# A nanobody against the helical face of an HPt domain

A helical surface that mixes hydrophobic and charged side chains poses a double problem: a binder must cover the greasy patches closely without stranding polar groups away from water. The target here, an HPt domain-containing protein from Marinobacter, presented such a surface, with leucine, valine and methionine lying among acidic and polar residues.

Target sequence: MNDKPHLDEEALAELKDVMEEEFDVLIQTYLADSRSRIESLEQALSENNPDIFAKTAHSFKGSSINIGAPRLGQVCFEAEKLGKAGALEQAPAVLEQIYTEFREVQQRLENFG

Starting nanobody: QVQLVESGGGLVQAGGSLRLSCAASGNIDRILMMGWYRQTPGSQRELVATIIRLAPGTAGNTNYVDSVKGRFTISGDNAKNTVYLQMSSLKPEDTAVYYCNLVAKTRDDPRYRRYWGQGTQVTVSS

Modelled complex:
């Protein structure tokens, strides 16, 4: 059972307050960066490269936690573990979970403000 | 306590160059954004350039206000906790007090906070 919220809205509200005018820039930066990381995960999987898969998932986990997306961060942690274990046969399922959760996060971030 | 100290400002003729530096000190745990703002008397502070670091160990994403694109370059040196603004092709309208800015958290506080330097004057004569 995934018991983490899609967004940590209290943390996001605090971040919006501190970032002021730059909050929108931060969100758009995160969304663009996340799309790029998903592409990199897909590339690493197609090339059967567990090291790149794990490193990309690790950084995606970090950025998602930092922006206030703890559920996406958790799915990225699962992807990181698969890459570290060299167990990419299970990666397509976790990559689908990442894509699904990212869509949810994107919708919620675009509606946050 | 986080402290930001700017240096490198001064008087320069139009077309000239300056390099601003900002040294950050304190118990910094995580930097989300570092940047440069500028202000003329009677106006609001204007964003000039930022680096946003979404994940540890990345170079970050840079952003510039349109009026400085191609002329100014923001960069960071993580080993020295320092951010730079290289300014080229300076114009009289770039005259302002330039402020270093950091959005970061310290080891003692889980919240991100915004910190400002004291400012350094840049004056561009025609």

All structures and binding effects below were calculated, and only experiments could confirm them. Numbering runs sequentially along each chain rather than following an antibody scheme.

At the start, the binder's CDR1 lay against target M19, E22 and L26, CDR2 reached from target V25 to N66, and CDR3 covered the stretch from target E14 to E22. Each variant edited the binder and was compared with the baseline, the best design up to that point.

## The rim and the central helix

The first variant changed T to G at position 58 and R to T at position 113, and predicted binding stayed about the same. T58 had only grazed target R37, and glycine made no lasting contact. Position 113 brushed target V18 with either side chain, so these edits probably had little to disturb. The baseline was kept.

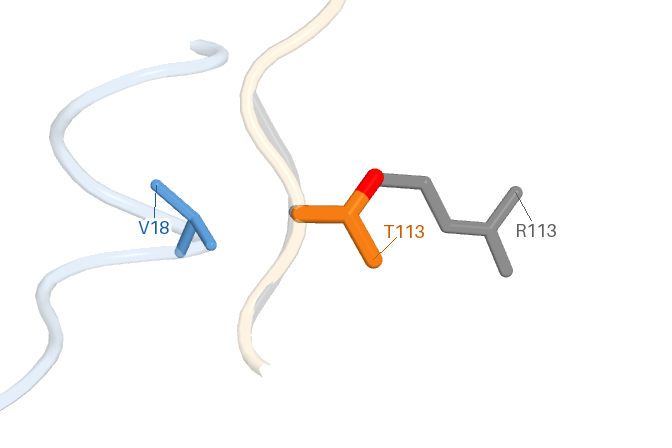
R to T at position 113 near target V18, with the old side chain gray, the new one orange and target residues blue. Throughout, dashed lines are the polar contacts of just the one model drawn; some don't hold up in repeat predictions, and the text doesn't count them.

With L to S at position 32, I to K at position 52 and L to F at position 54, the modelled interaction got far weaker. The original side chains had covered target V25, L26, T29, Y30 and D33, whereas the variant could not be placed reliably on the target. Putting polar and charged groups against hydrophobic ones was a plausible cause, though no single edit could be blamed.

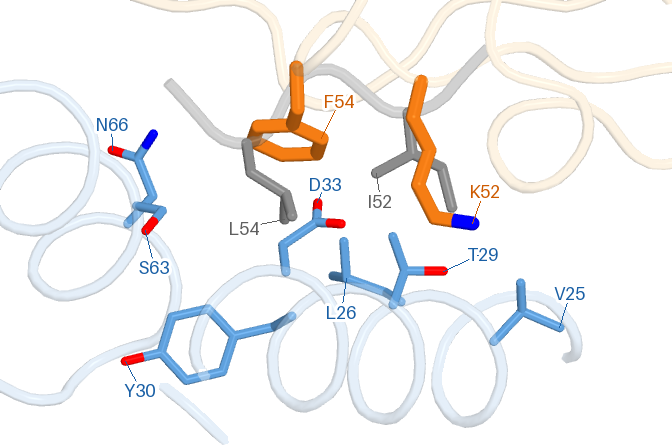
L to F at position 54 and I to K at position 52, with target V25, L26, T29, Y30 and D33.

The next variant combined T to I at position 58, K to R at position 105 and R to Y at position 113, and was predicted to bind better. I58 rested against target R37 and S59, perhaps because its larger hydrocarbon group could reach the nonpolar stem of the arginine. Position 105 still had no persistent partner, and 113 still skimmed target V18. The contacts pointed to I58 without isolating it, and all three edits entered the baseline.

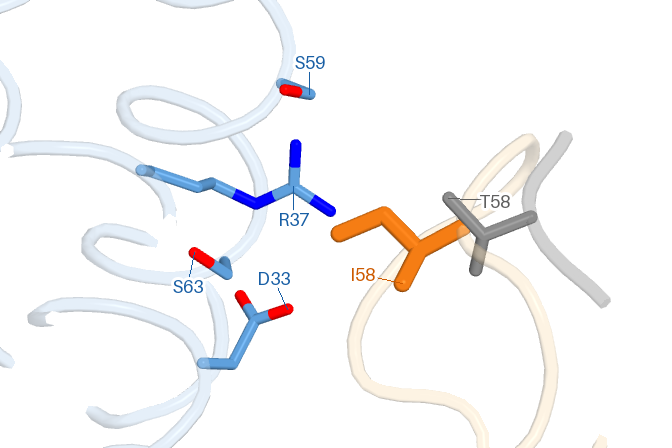
T to I at position 58, with target D33, R37, S59 and S63.

## The surface around target L15, L26 and N66

Changing L to Y at position 32, P to G at position 56 and Y to H at position 112 gave a much poorer predicted binder. Y32 left target L26 for L15 and N66, hydrogen bonding to the latter's backbone. H112 kept target L15 and added hydrogen bonds to E14, while position 56 stayed marginal. Meanwhile, binder L54 lost its backbone hydrogen bond to target N66. The new polar contacts apparently did not repay the disruption.

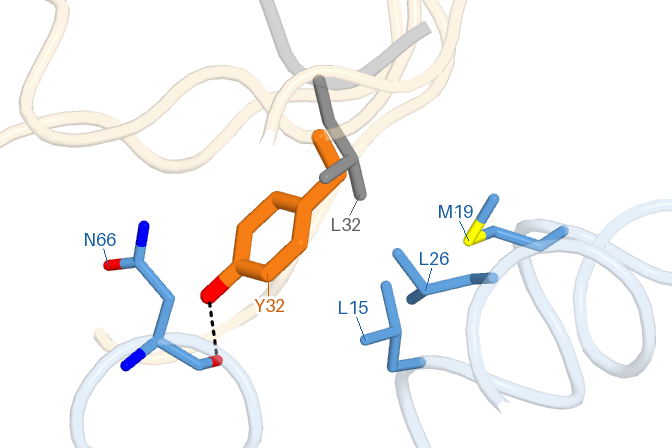
L to Y at position 32, with target L15, M19, L26 and N66.

R to K at position 30, I to L at position 52 and Y to I at position 112 were together predicted to weaken binding greatly. K30, like the arginine, hardly reached target N66. L52 traded target V25 for T29, and I112 gave up target L15 for a backbone hydrogen bond to E14. Binder L32 and L54 also lost packing, suggesting that even conservative substitutions could unsettle neighbouring residues.

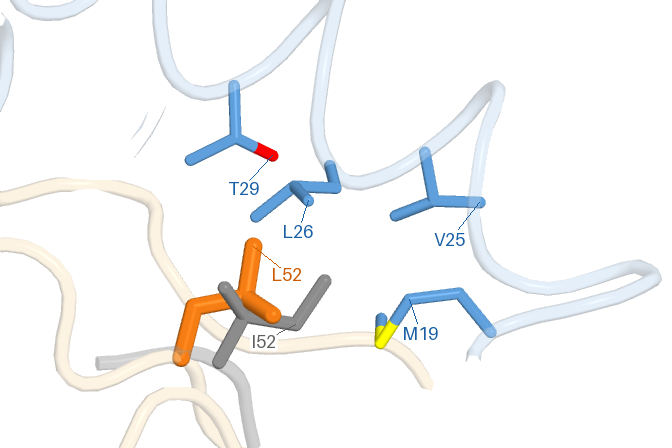
I to L at position 52, with target M19, V25, L26 and T29.

After R to Q at position 53 and Y to W at position 112, the modelled interaction got stronger. Position 53 had no regular target contact in either form. W112 kept the tyrosine's packing on target L15 and extended to N66, as a broader ring might. Binder R105 also gained a hydrogen bond to target N66, and binder I58 settled against target D33. Both edits were carried forward, their separate shares unknown.

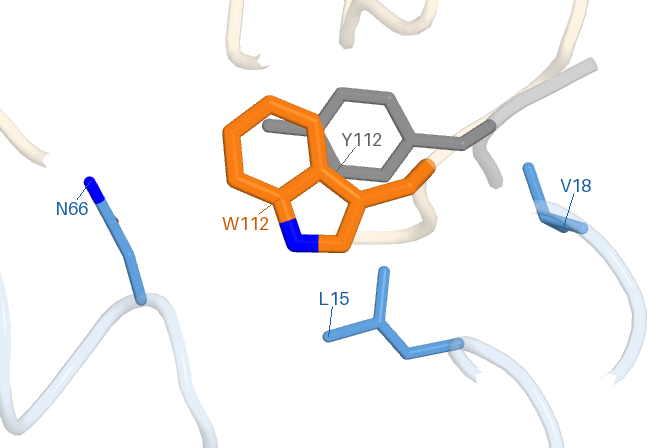
Y to W at position 112, with target L15, V18 and N66.

On its own, R to Q at position 30 was predicted to boost binding. The arginine had no stable partner in this baseline, whereas glutamine hydrogen bonded to target N66. Amides can both donate and accept hydrogen bonds, which probably made glutamine a good match for asparagine. Q30 joined the baseline.

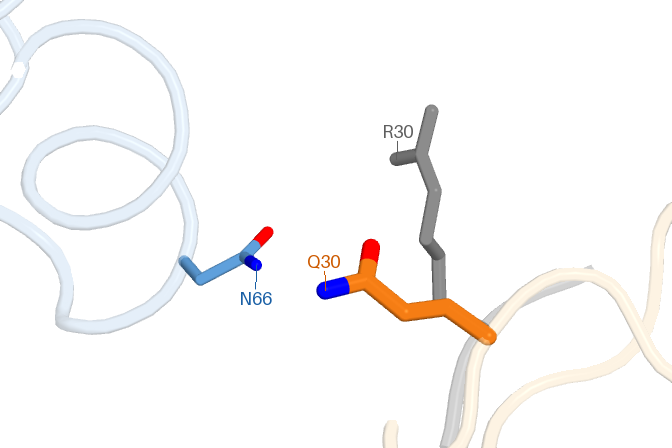
R to Q at position 30, with target N66.

L to I at position 32 left predicted binding essentially unchanged. Both isomers lay against target L26, and binder I52 picked up target T29. The position seemed to tolerate either branching pattern, and the baseline retained leucine.

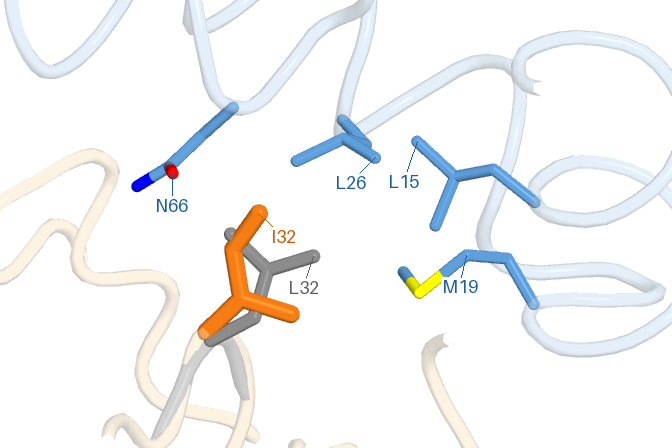
L to I at position 32, with target L15, M19, L26 and N66.

## CDR2 and its neighbours

A variant with only L to P at position 54 was predicted to bind far worse. Proline kept target T29, Y30 and the backbone hydrogen bond to N66, but exchanged D33 for L26. Binder I58 also came away from target S59. The short, rigid ring probably could not reproduce leucine's reach.

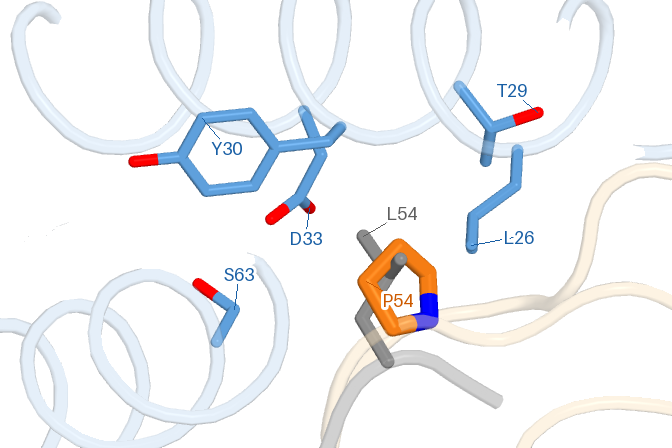
L to P at position 54, with target L26, T29, Y30, D33 and S63.

L to R at position 54 was also predicted to diminish binding sharply. Arginine formed a salt bridge with target D33 but lost the packing on T29 and Y30 and the hydrogen bond to N66. Binder A55 lifted off target G62 and S63. Pairing charges was evidently a poor trade for leucine's fit.

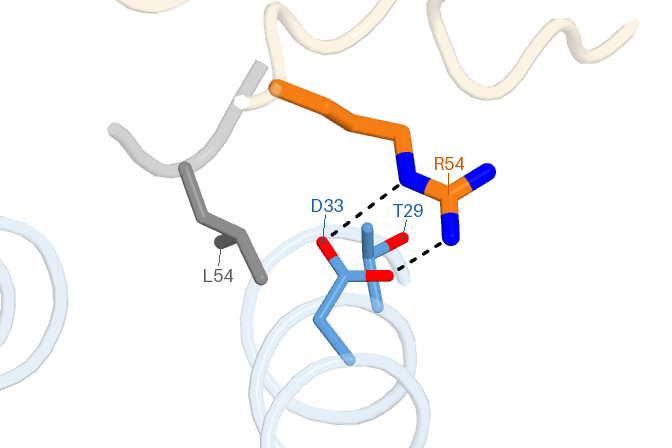
L to R at position 54, with target T29 and D33 and the old binder overlaid on the new pose.

Pairing L to P at position 32 with P to I at position 56 made the modelled interaction much weaker. P32 only skirted target L15 and L26, and I56 lost the proline's faint contact with target S59. The hydrogen bond from binder Y37 to target E22 disappeared too. Since proline restricts the backbone, either edit might have reshaped its loop.

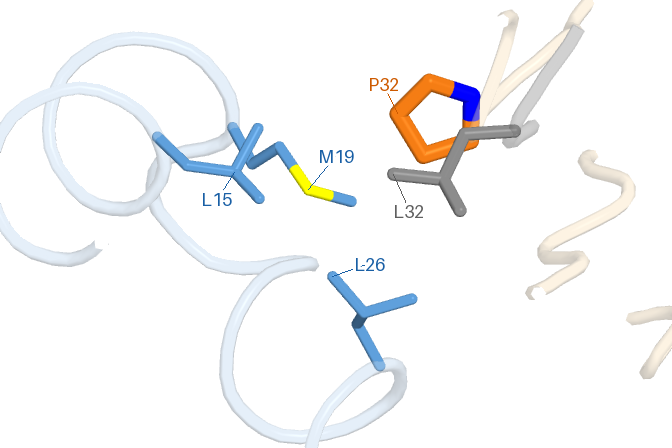
L to P at position 32, with target L15, M19 and L26.

The variant carrying L to F at position 54 and A to Y at position 55 was a far poorer predicted binder. F54 added target L26, S63 and I67 but lost D33. Y55 abandoned target G62 and S63 for H58 and S59, hydrogen bonding to the histidine. The rings may have been too bulky to let the loop sit as before; touching more residues did not help.

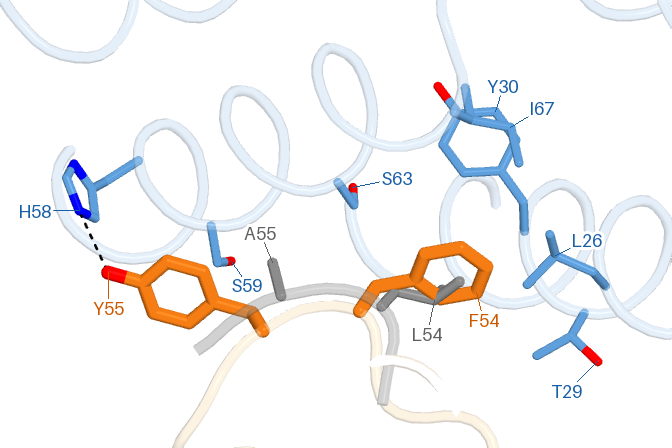
L to F at position 54 and A to Y at position 55, with target L26, Y30, H58, S59 and I67.

## Target V18, E22 and the adjoining helices

I to N at position 52, P to S at position 56 and R to W at position 114 were predicted to weaken binding severely. I52 had covered target V25 and L26, and P56 had grazed target S59. R114 had formed a salt bridge with target E22 and hydrogen bonds to the backbone of V18 and M19. No trustworthy binding pose emerged, so the new contacts could not be read.

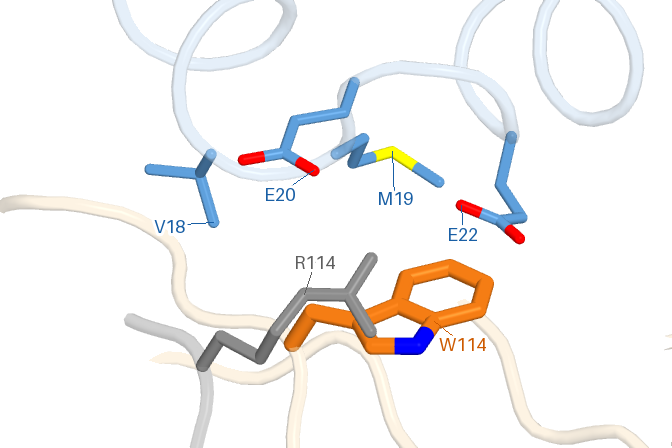
R to W at position 114, with target V18, M19, E20 and E22.

Made alone, R to W at position 114 was predicted to bind worse. Tryptophan kept a hydrogen bond to the backbone of target V18 and packed against V18 and E20, but lost the bonds to M19 and E22. Binder Y37 also released target E22, suggesting that arginine helped organize this polar cluster. The drop was smaller than in the preceding variant, implicating the edits at 52 or 56 there as well.

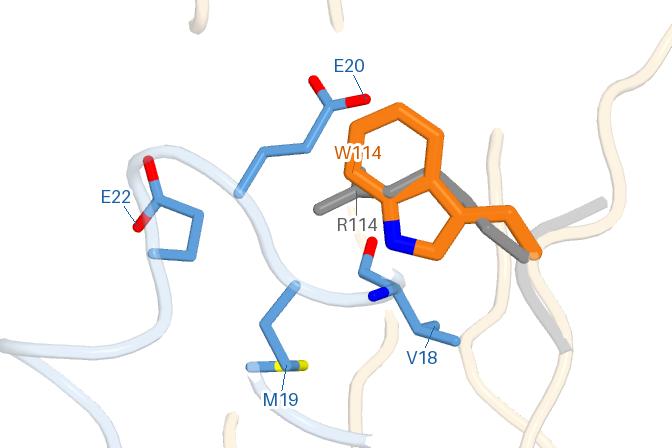
R to W at position 114 as a single edit, with target V18, M19, E20 and E22.

Y to R at position 113 made no appreciable difference to the modelled interaction. Both residues merely brushed target V18, so the tyrosine acquired earlier probably contributed little. It nevertheless stayed in the baseline.

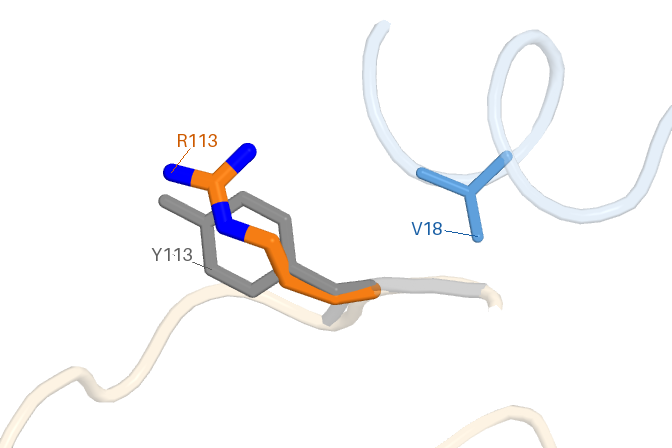
Y to R at position 113, with target V18.

With A to N at position 55 and R to S at position 114, the design was predicted to bind much worse. N55 shifted from target G62 and S63 to S59, and binder I58 lost target D33 and R37. S114 scarcely reached target V18, leaving E22 without its salt bridge or its hydrogen bond from binder Y37. Either edit could have contributed.

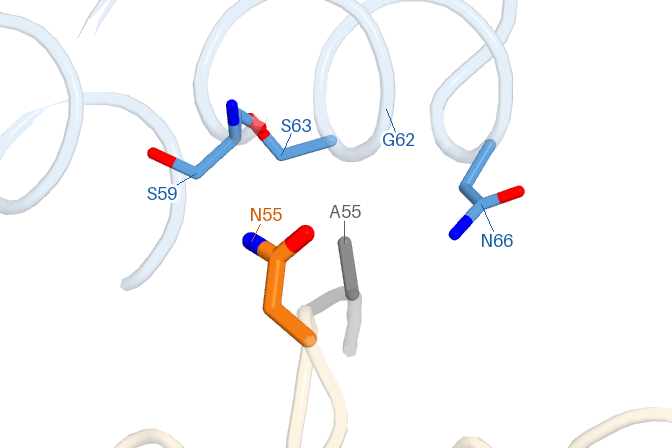
A to N at position 55, with target S59, G62, S63 and N66.

Q to N at position 30 together with L to I at position 54 produced a far weaker modelled interaction. The shorter amide lost its hydrogen bond to target N66. I54 kept target T29 and Y30 and added L26 and S63, but lost D33 and its backbone bond to N66. Side-chain length and branching may both have mattered.

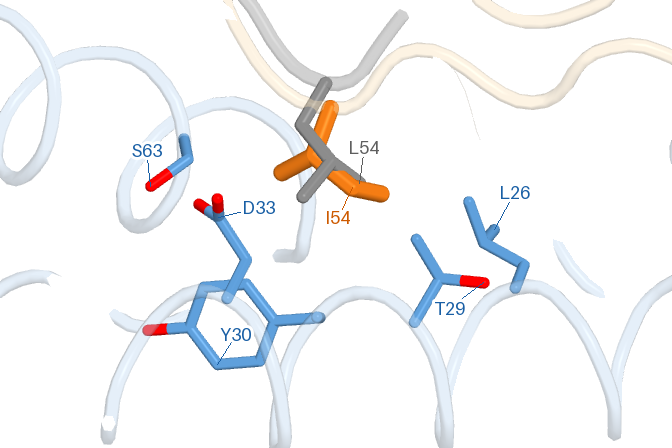
L to I at position 54, with target L26, T29, Y30, D33 and S63.

## The whole interface

The best design carried Q30, Q53, I58, R105, W112 and Y113. It was predicted to bind far better than the starting nanobody, with a confidently modelled interface.

Final sequence: QVQLVESGGGLVQAGGSLRLSCAASGNIDQILMMGWYRQTPGSQRELVATIIQLAPGIAGNTNYVDSVKGRFTISGDNAKNTVYLQMSSLKPEDTAVYYCNLVARTRDDPRWYRYWGQGTQVTVSS

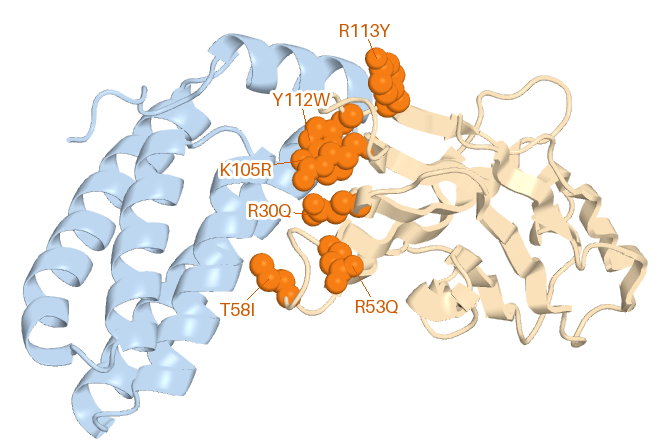
The final complex, with the target pale blue, the binder pale orange and side chains that differ from the start as orange spheres.

The predictions favored closely fitting aliphatic side chains at the centre: leucine or isoleucine at 32 against target L26, isoleucine at 52 against target V25 and L26, and above all leucine at 54 against target T29, Y30 and D33. They also favored a small alanine at 55 beside target G62 and S63, isoleucine at 58 across target D33, R37 and S59, and tryptophan at 112 over target L15, though these rested on combined edits. Binder M33 and V103 covered target M19 but were never varied.

The favored polar contacts gathered around target E22, held by binder R114 and Y37, and target N66, held by binder Q30, R105 and the backbone of L54. Position 113 was permissive. The predictions argued against removing the charge at 114, placing proline or arginine at 54, and, less directly, crowding 54 and 55 with aromatic rings or trading central packing for new polar bonds.